The target was an acid protease from Flavobacteriales, although the sequence used may represent only one domain of the protein.

Target sequence: MKKKKKKISLEITSSKHLVCVLKLNNKDAVFLVDTGASNSCFDVLKKDKYDLQSKGVKMELTSAAEKKLGAISSDNCKLIFNPQKVIDITLMLIDMSTINGALREQKEKEIDGILGSDILNEIKAKIDYENLSIYFT

The site was a surface of β-strands and neighbouring loops, where exposed hydrophobic side chains lay among charged ones, next to a lysine-rich N-terminus. The binder was a 118-residue nanobody (VHH).

Starting nanobody: EVQLVESGGGLVQAGGSLRLSCAASGSTDGFRHMRWYRQAPGKQRELVASIVGEDLTFYVDSVKGRFTISRDNAENTLYLQMNSLKPEDTAVYYCWDLDGTDDDDDYWGQGTQVTVSS

Backbone model:
């Protein structure tokens, strides 16, 4: 009986950003992997595509560039790493149009969300640049 | 038991094109992650391109705009279309499949030689 590894593919962009692809509510989504982000985020403009609820708590987030971003929490999002690892999470919905605009200008793939420390810690993530993988437990 | 069979390599002049194929077994559950690697003589094997999920693709800078990774899910076949080939692209090309890995082993095919003459 073949045992699947507890890992997902990690991609490194030409700008040296880390991205991975996970299923959010059974649809593929591209996440920027950011250990410096305390909260995982998702593009508010894509909430209908991914069937995300937007009835959560309003808040302001401060980015590393000191921008304040309005956010609304979305609970009960189903994040799927592989068929054997599925977690229910809360994502902060933010407007990612500026980030994605900059990526388009650099001819890089747009991102749908940010996978932050809240989720990375929950899955006990190991980020492996040599093998281009994120391992989880 | 994972089998990876690369084909389509050959000798081509600089500026030419080749299309590589890889017959592979794998999952149909939408968690399919496949890559092309290459290894030139005396160098370490390096990533060339990845295809992840349904059809999300990633490329290293040295091949971006020249190479296209694609996959035929019905035939379980991975492709690499290589255009505007340069002598620096000379290497043995290998396909890689996440479904063929475990903690201690990656499964590699025999590879296909690509030689680009100047």
């Amino acid at each position: 009986m073949k045992k699947k590894k507890k890992k997902i593919s990690l991609e490194i962009t030409s700008s040296k950003h880390l991205v991975c692809v996970l299923k959010l509510n059974n649809k593929d989504a591209v996440f920027l992997v950011d250990t410096g982000a305390s909260n995982s985020c998702f593009d508010v403009l894509k909430k209908d595509k991914y069937d995300l609820q937007s009835k959560g708590v309003k808040m302001e987030l401060t980015s590393a560039a000191e921008k304040k971003l309005g956010a609304i929490s979305s609970d009960n999002c189903k994040l799927i790493f592989n068929p054997q690892k599925v977690i229910d999470i809360t994502l902060m919905l933010i407007d990612m149009s500026t980030i994605n605009g900059a990526l388009r200008e650099q001819k890089e793939k747009e991102i749908d969300g940010i996978l932050g420390s809240d989720i990375l810690n929950e899955i006990k993530a190991k980020i492996d640049y040599e093998n281009l993988s994120i391992y989880f437990t | 038991e994972v089998q990876l069979v690369e084909s389509g390599g050959g000798l081509v002049q600089a500026g030419g094109s080749l299309r590589l194929s890889c017959a592979a077994s794998g999952s149909t559950d939408g968690f399919r992650h496949m890559r092309w690697y290459r290894q030139a003589p005396g160098k370490q094997r390096e990533l060339v391109a990845s295809i992840v999920g349904e059809d999300l693709t990633f490329y290293v800078d040295s091949v971006k705009g020249r190479f296209t990774i694609s996959r035929d899910n019905a035939e379980n076949t991975l492709y690499l279309q290589m255009n505007s080939l340069k002598p620096e692209d000379t290497a043995v090309y290998y396909c890689w499949d996440l479904d063929g890995t475990d903690d201690d082993d990656d499964y590699w095919g025999q590879g296909t030689q690509v030689t680009v003459s100047s």

All structures here were computed, and every outcome reflects a prediction about the interface, not a measured affinity. Residues are numbered sequentially along each chain, without an antibody numbering scheme. Each round made three substitutions in the nanobody and compared the result with the running best, initially the starting design.

## Round 1

With p.Phe31Val, p.Phe58Glu and p.Thr101Lys, predicted affinity fell sharply. The variant could not be placed reliably on the target. Phe31 in CDR1 had rested against target Lys23 and the Ile80–Pro83 stretch, and Phe58 in CDR2 against target Glu11, Val19 and Lys109. Valine offers less surface, glutamate may have been repelled by target Glu11, and Lys101 in CDR3 added positive charge near target lysines. The starting design was kept.

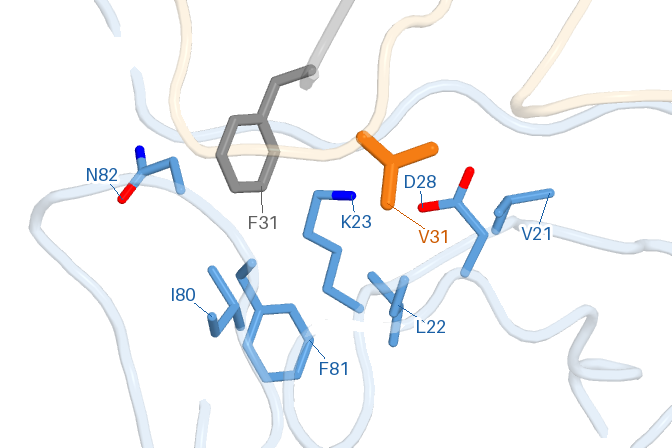
Close-up of p.Phe31Val near target Lys23, Ile80, Phe81 and Asn82, with the old side chain gray, the new one orange and target residues blue. These views use one predicted model apiece and draw its polar contacts as dashes; only those that persist from model to model count as bonds in the text.

## Round 2

The combination of p.Gly30Gln, p.Phe58Tyr and p.Thr101Gly was predicted to bind far more weakly. No dependable pose emerged. Gly30 had only grazed target Lys23 and Asp28, and Thr101 the N-terminal lysines, while tyrosine preserves the ring at position 58. The old contacts therefore did not explain so large a loss.

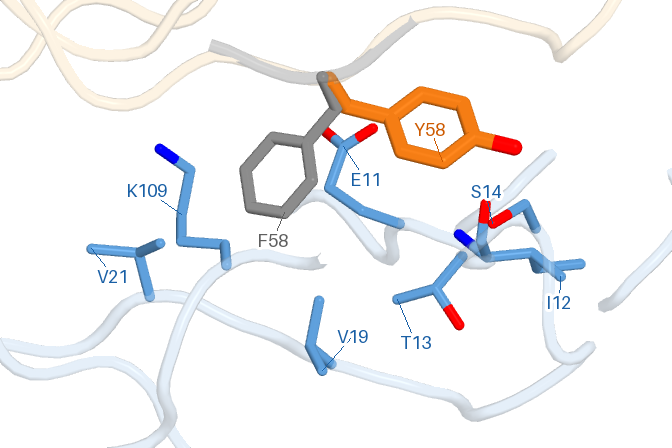
Close-up of p.Phe58Tyr near target Glu11, Val19 and Lys109, with the variant laid onto the earlier pose.

## Round 3

Computed binding went down steeply with p.His33Phe, p.Asp99Leu and p.Gly100Gln. His33 in CDR1 had lain against target Ser9, Asp99 in CDR3 had formed a salt bridge with target Lys4, and Gly100 had made no stable contact. Trading polar groups for hydrophobic ones may have suited these partners poorly, but the new pose was too uncertain to tell.

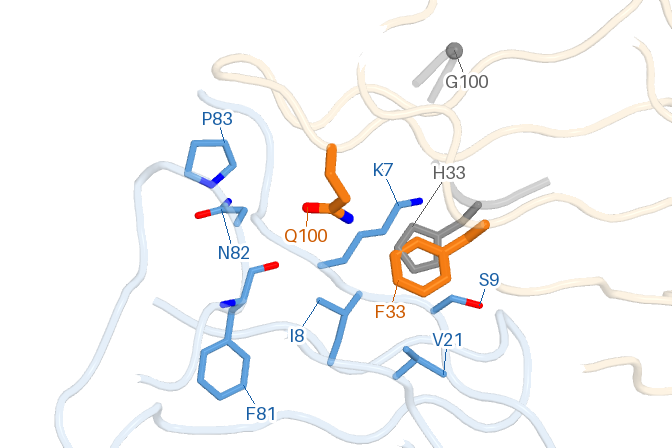
Close-up of p.His33Phe and p.Gly100Gln near target Lys7, Ser9 and Phe81–Pro83.

## Round 4

Together, p.Phe31Trp, p.Arg35Met and p.Thr101Tyr were expected to reduce affinity greatly. The complex had no convincing arrangement. Arg35 had hydrogen-bonded to target Ser9 and the backbone of target Leu132, which methionine cannot reproduce. The bulkier rings at positions 31 and 101 may also have been hard to accommodate.

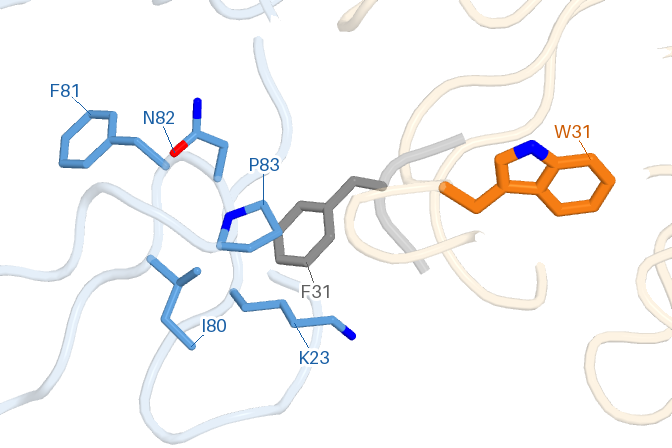
Close-up of p.Phe31Trp near target Lys23 and Ile80–Pro83.

## Round 5

The substitutions p.Phe58Leu, p.Leu98Trp and p.Asp102Ser brought a large fall in predicted affinity. The binding orientation became uncertain. Leucine lacks the flat face that Phe58 had laid over target Glu11 and Val19, and tryptophan needs more room than Leu98 had taken against target Lys7. Asp102 had only brushed target Lys5.

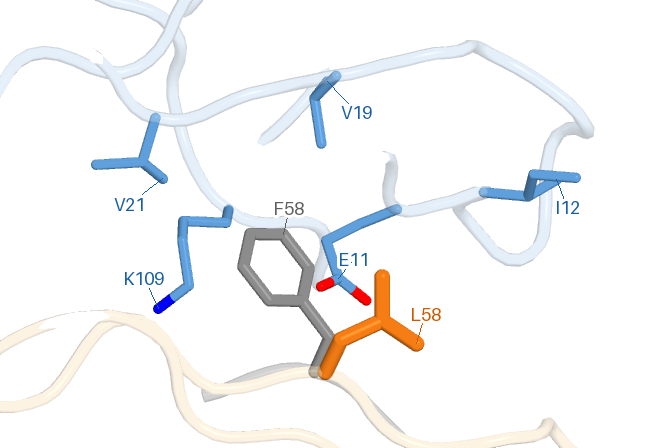
Close-up of p.Phe58Leu near target Glu11, Val19 and Val21, with the variant superposed on the earlier pose.

## Round 6

A variant carrying p.Phe31Lys, p.Asp102Trp and p.Asp103Lys was predicted to bind much more weakly. It adopted no reliable pose. Both aspartates had been just within reach of target Lys5, and Phe31 had touched target Lys23. Besides removing the ring, the substitutions made the nanobody more positive, plausibly a poor match for a lysine-rich surface.

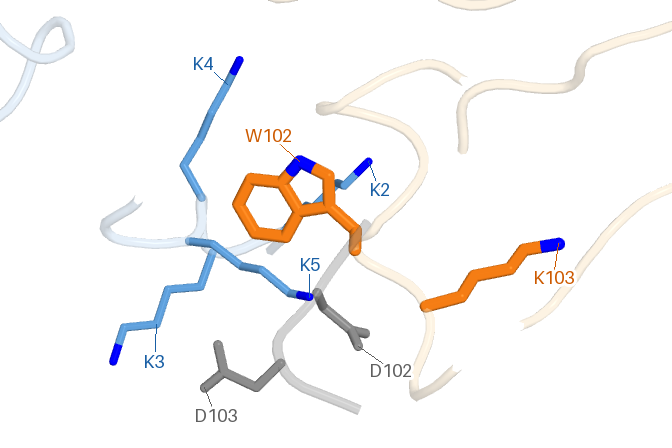
Close-up of p.Asp102Trp and p.Asp103Lys beside target Lys2–Lys5, with the variant laid onto the earlier pose.

## Round 7

After p.Ser27Asn, p.Val52Asp and p.Gly53Ala, computed binding went down markedly. The variant's position on the target was unresolved. Val52 in CDR2 had nestled against target Glu11 and Val21, where aspartate would meet a like charge and a nonpolar side chain. That seemed the likeliest cause, since Ser27 had no lasting contact and Gly53 only skimmed target Asp28, though glycine may also have mattered for loop shape.

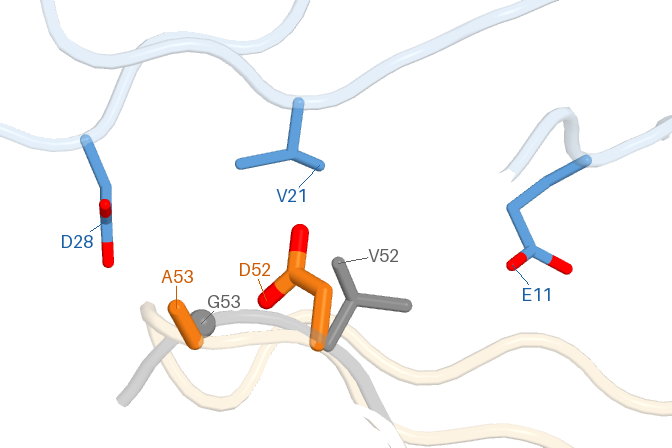
Close-up of p.Val52Asp and p.Gly53Ala near target Glu11, Val21 and Asp28, with the variant overlaid on the earlier pose.

## Round 8

Introducing p.Arg35Tyr, p.Asp99Ser and p.Asp102Asn was expected to reduce affinity severely. Again the pose was unreliable. The variant gave up the arginine that had bonded to target Ser9 and Leu132, the aspartate paired with target Lys4, and another negative charge near target Lys5. As in round 4, losing the long, hydrogen-bonding Arg35 side chain may have contributed.

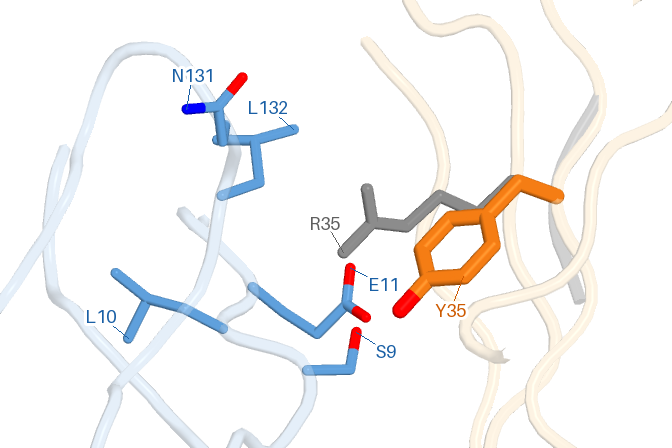
Close-up of p.Arg35Tyr near target Ser9, Glu11 and Leu132, with the variant superposed on the earlier pose.

## Round 9

Predicted affinity fell a long way with p.Val52Leu, p.Gly53Gln and p.Asp103Tyr. No trustworthy complex was obtained. Leucine kept position 52 hydrophobic, but it and Gln53 added bulk near target Val21 and Asp28, hinting at limited room in this part of CDR2. Asp103 had made only marginal contact with target Lys5.

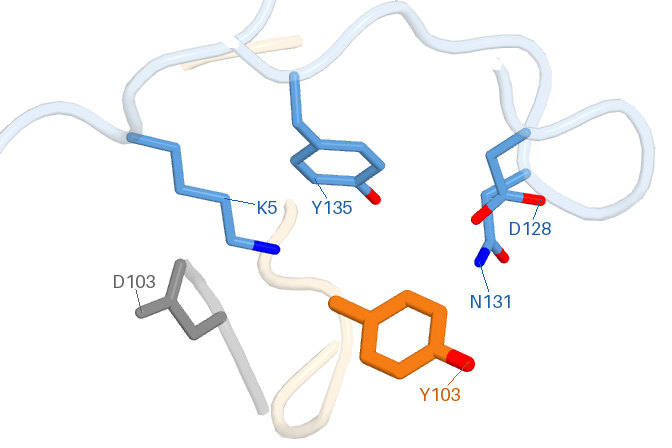
Close-up of p.Asp103Tyr near target Lys5, Asn131 and Tyr135, with the variant laid onto the earlier pose.

## Round 10

For p.Phe58Leu, p.Asp105Glu and p.Asp106Ser, computed binding went far down. The variant found no well-defined placement. The two CDR3 aspartates had scarcely reached target Lys5, so suspicion fell on the loss of Phe58 from target Glu11, Val19 and Lys109, a substitution shared with round 5.

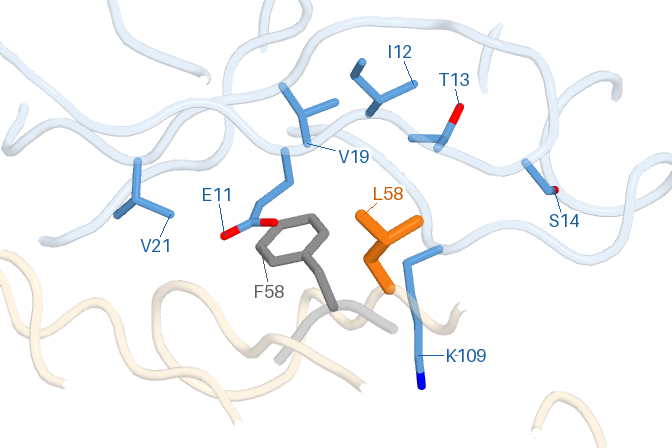
Close-up of p.Phe58Leu near target Glu11, Val19 and Lys109.

## Round 11

With p.Phe31Gln, p.Thr101Ile and p.Asp103Gln, the nanobody was predicted to bind more weakly. Gln31 only grazed target Lys23 and Asp28, leaving the Ile80–Pro83 stretch that phenylalanine had covered. Framework Leu47 also lost contact with target Leu132. Gln103 settled against target Lys5 and Ile101 remained peripheral, apparently too little to compensate.

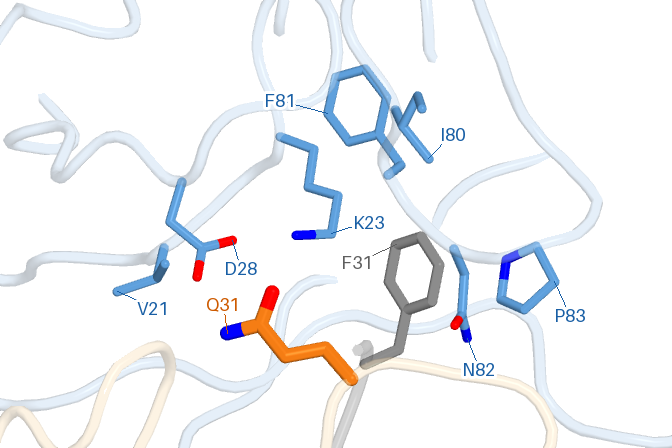
Close-up of p.Phe31Gln near target Lys23, Asp28 and Ile80–Pro83.

## Round 12

The set p.Glu54Pro, p.Phe58Thr and p.Asp102Glu was expected to reduce affinity substantially. Its pose could not be established. Glu54 had made a backbone hydrogen bond to target Asp28 despite their like charges, and proline has no amide hydrogen to donate. Threonine probably could not cover the surface under Phe58, while Glu102 kept the charge near target Lys5. The starting design remained the running best.

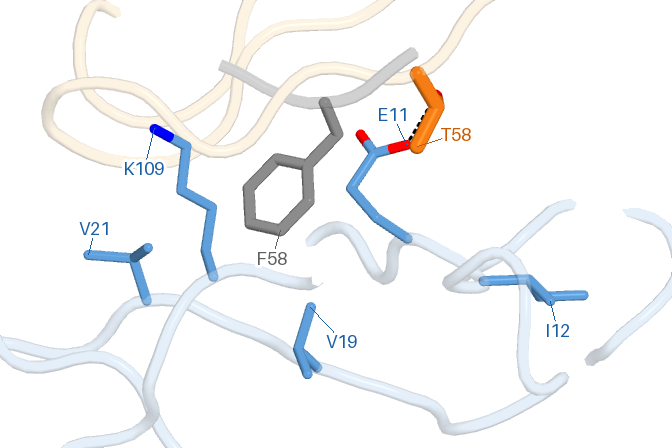
Close-up of p.Phe58Thr near target Glu11, Val19 and Lys109.

## Round 13

With p.Leu56Ile, p.Thr101Ser and p.Asp104Asn, predicted affinity rose. Leu56 had touched only target Val21, whereas Ile56 also reached target Asp28, Val30 and Lys109, suggesting that its branching fitted this strand surface better. Position 104, previously without steady contact, now lay against target Lys6 and hydrogen-bonded to the backbone of target Lys7. Ser101 only brushed target Lys6.

The unchanged Asp102 gained hydrogen bonds to target Lys6 and Gln84, while Phe31 left target Phe81 and Leu47 left target Leu132. No substitution could be credited alone, and all three entered the running best.

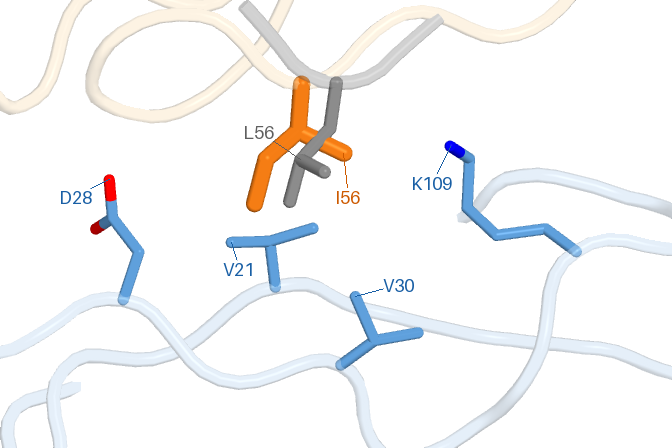
Close-up of p.Leu56Ile near target Val21, Asp28, Val30 and Lys109.

## Round 14

Adding p.Asp55Gly, p.Leu98Arg and p.Gly100Trp was expected to enhance affinity. Gly100 had barely reached target Pro83, but Trp100 spread across target Ile80–Pro83 as Phe31 withdrew from Ile80 and Pro83. Leu98 had packed along target Lys7–Ser9. Arg98 stayed against Lys7 and added hydrogen bonds to the target's Ile8 backbone, Ser9 and Ser133, despite the like charge nearby. Position 55 had no steady contact in either form.

Elsewhere, His33 gained a hydrogen bond to target Glu11 and Lys64 to the backbone of target Lys107, while Arg35 lost its bond to target Leu132. The broad ring and new polar contacts plausibly shared the benefit. This variant became the running best.

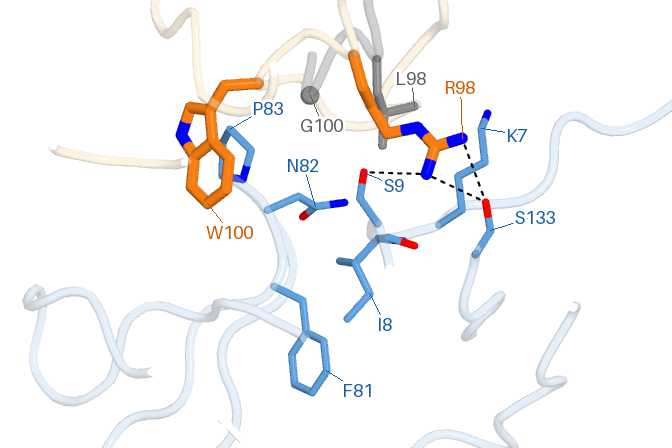
Close-up of p.Leu98Arg and p.Gly100Trp near target Lys7–Ser9, Phe81–Pro83 and Ser133.

## Round 15

Computed binding went down with p.Arg32Tyr, p.Arg98Leu and p.Asp105Arg. Arg32 had lain against target Lys23 and formed a salt bridge with target Asp28, whereas Tyr32 held no contact. Leu98 merely packed against target Ile8, without arginine's hydrogen bonds. Asp105 had by now paired with target Lys4, and reversing its charge removed that salt bridge. Asp102 also slipped off target Gln84. Any of these losses could have contributed, and the round 14 design was kept.

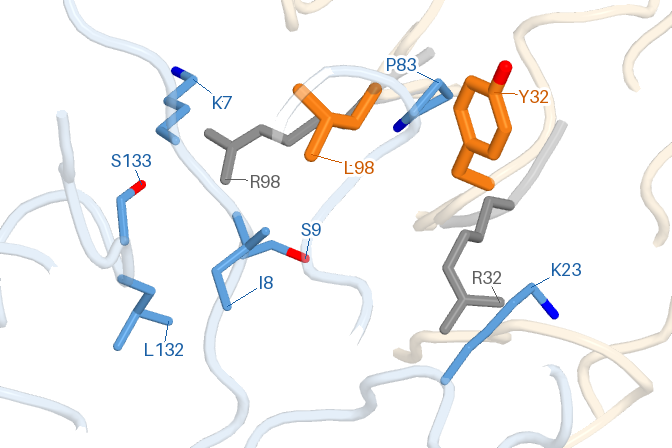
Close-up of p.Arg98Leu and p.Arg32Tyr near target Lys7–Ser9, Lys23 and Ser133.

## Round 16

The substitutions p.Asp29Tyr, p.Arg32Tyr and p.Asp99Pro left predicted affinity essentially unchanged. Here Tyr32 lay against target Lys23 and hydrogen-bonded to target Asp28, perhaps balancing the lost salt bridge with relief from like-charge repulsion. Positions 29 and 99 had no stable contact before or after, as Asp99 no longer paired with target Lys4. The running best did not change.

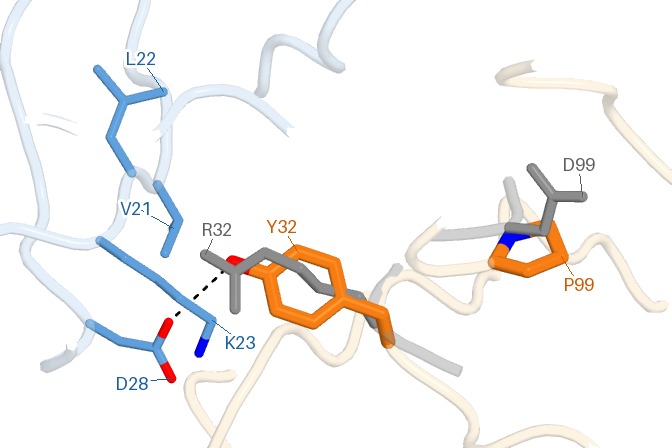
Close-up of p.Arg32Tyr and p.Asp99Pro, with target Val21, Lys23 and Asp28.

## Round 17

The variant with p.Arg32Tyr, p.Asp99Pro and p.Asp106Glu was predicted to bind more tightly. Asp106 had barely reached target Lys7, and the longer glutamate formed a salt bridge with it. Arg98 and Asn104 gained hydrogen bonds to the target backbone at Lys7 and Lys5, respectively, and Arg98 no longer sat close to the Lys7 charge. Tyr32 only skimmed target Val21, Lys23 and Asp28, and Pro99 made no steady contact. His33 lost a hydrogen bond to target Ser9, and Ile56 left target Lys109.

Comparison with round 16 pointed to Glu106, although the two variants also differed at position 29. Both tolerated Tyr32, suggesting that the loss in round 15 lay with position 98 or 105. All three substitutions were kept.

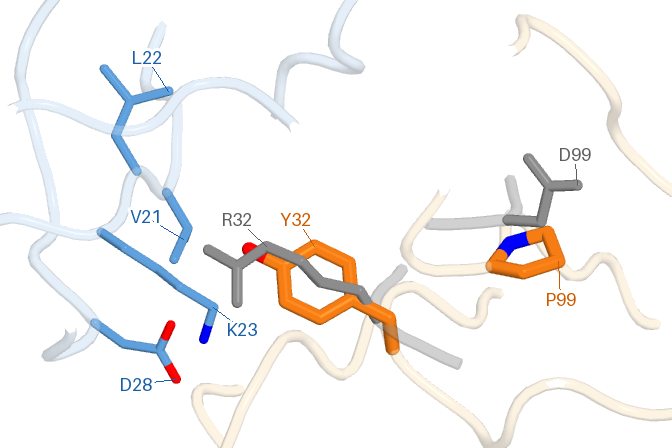
Close-up of p.Arg32Tyr and p.Asp99Pro, with target Val21, Leu22, Lys23 and Asp28.

## The final design

The round 17 design, carrying the substitutions from rounds 13, 14 and 17, was the overall best. It was predicted to bind far more tightly than the starting nanobody, with a confidently modelled interface.

Final nanobody: EVQLVESGGGLVQAGGSLRLSCAASGSTDGFYHMRWYRQAPGKQRELVASIVGEGITFYVDSVKGRFTISRDNAENTLYLQMNSLKPEDTAVYYCWDRPWSDDNDEYWGQGTQVTVSS

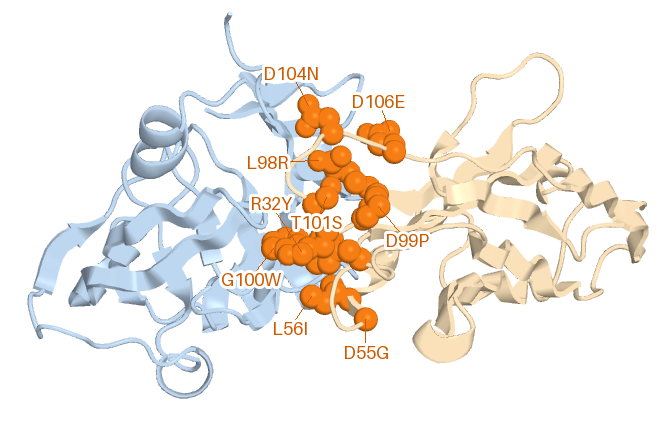
The whole final complex, with the target pale blue, the nanobody pale orange and side chains that differ from the start as orange spheres.

## What the target wants from a binder

The predictions favored hydrophobic CDR2 side chains over target Val19, Val21 and Val30: a compact Val52, a branched Ile56 and an aromatic Phe58. They also favored a large ring on target Ile80–Pro83, supplied first by Phe31 and finally by Trp100. Target Glu11 was best met by hydrogen-bond donors and positive charge, from His33, Arg35 and Ser50. Along target Lys5–Lys7, the favored CDR3 offered hydrogen bonds from Arg98, Asp102 and Asn104, and an acid long enough to reach Lys7, Glu106. The backbones of Glu54 and Thr57, with framework Asp61 and Lys64, secured the edges.

The predictions argued against replacing Phe58 or Arg35, putting charge or bulk at position 52, and leaving target Ile80–Pro83 uncovered. Added positive charge facing the target's lysines was also disfavored, except at position 98, where arginine made hydrogen bonds. Because substitutions always came in threes, these preferences remain inferences from combinations.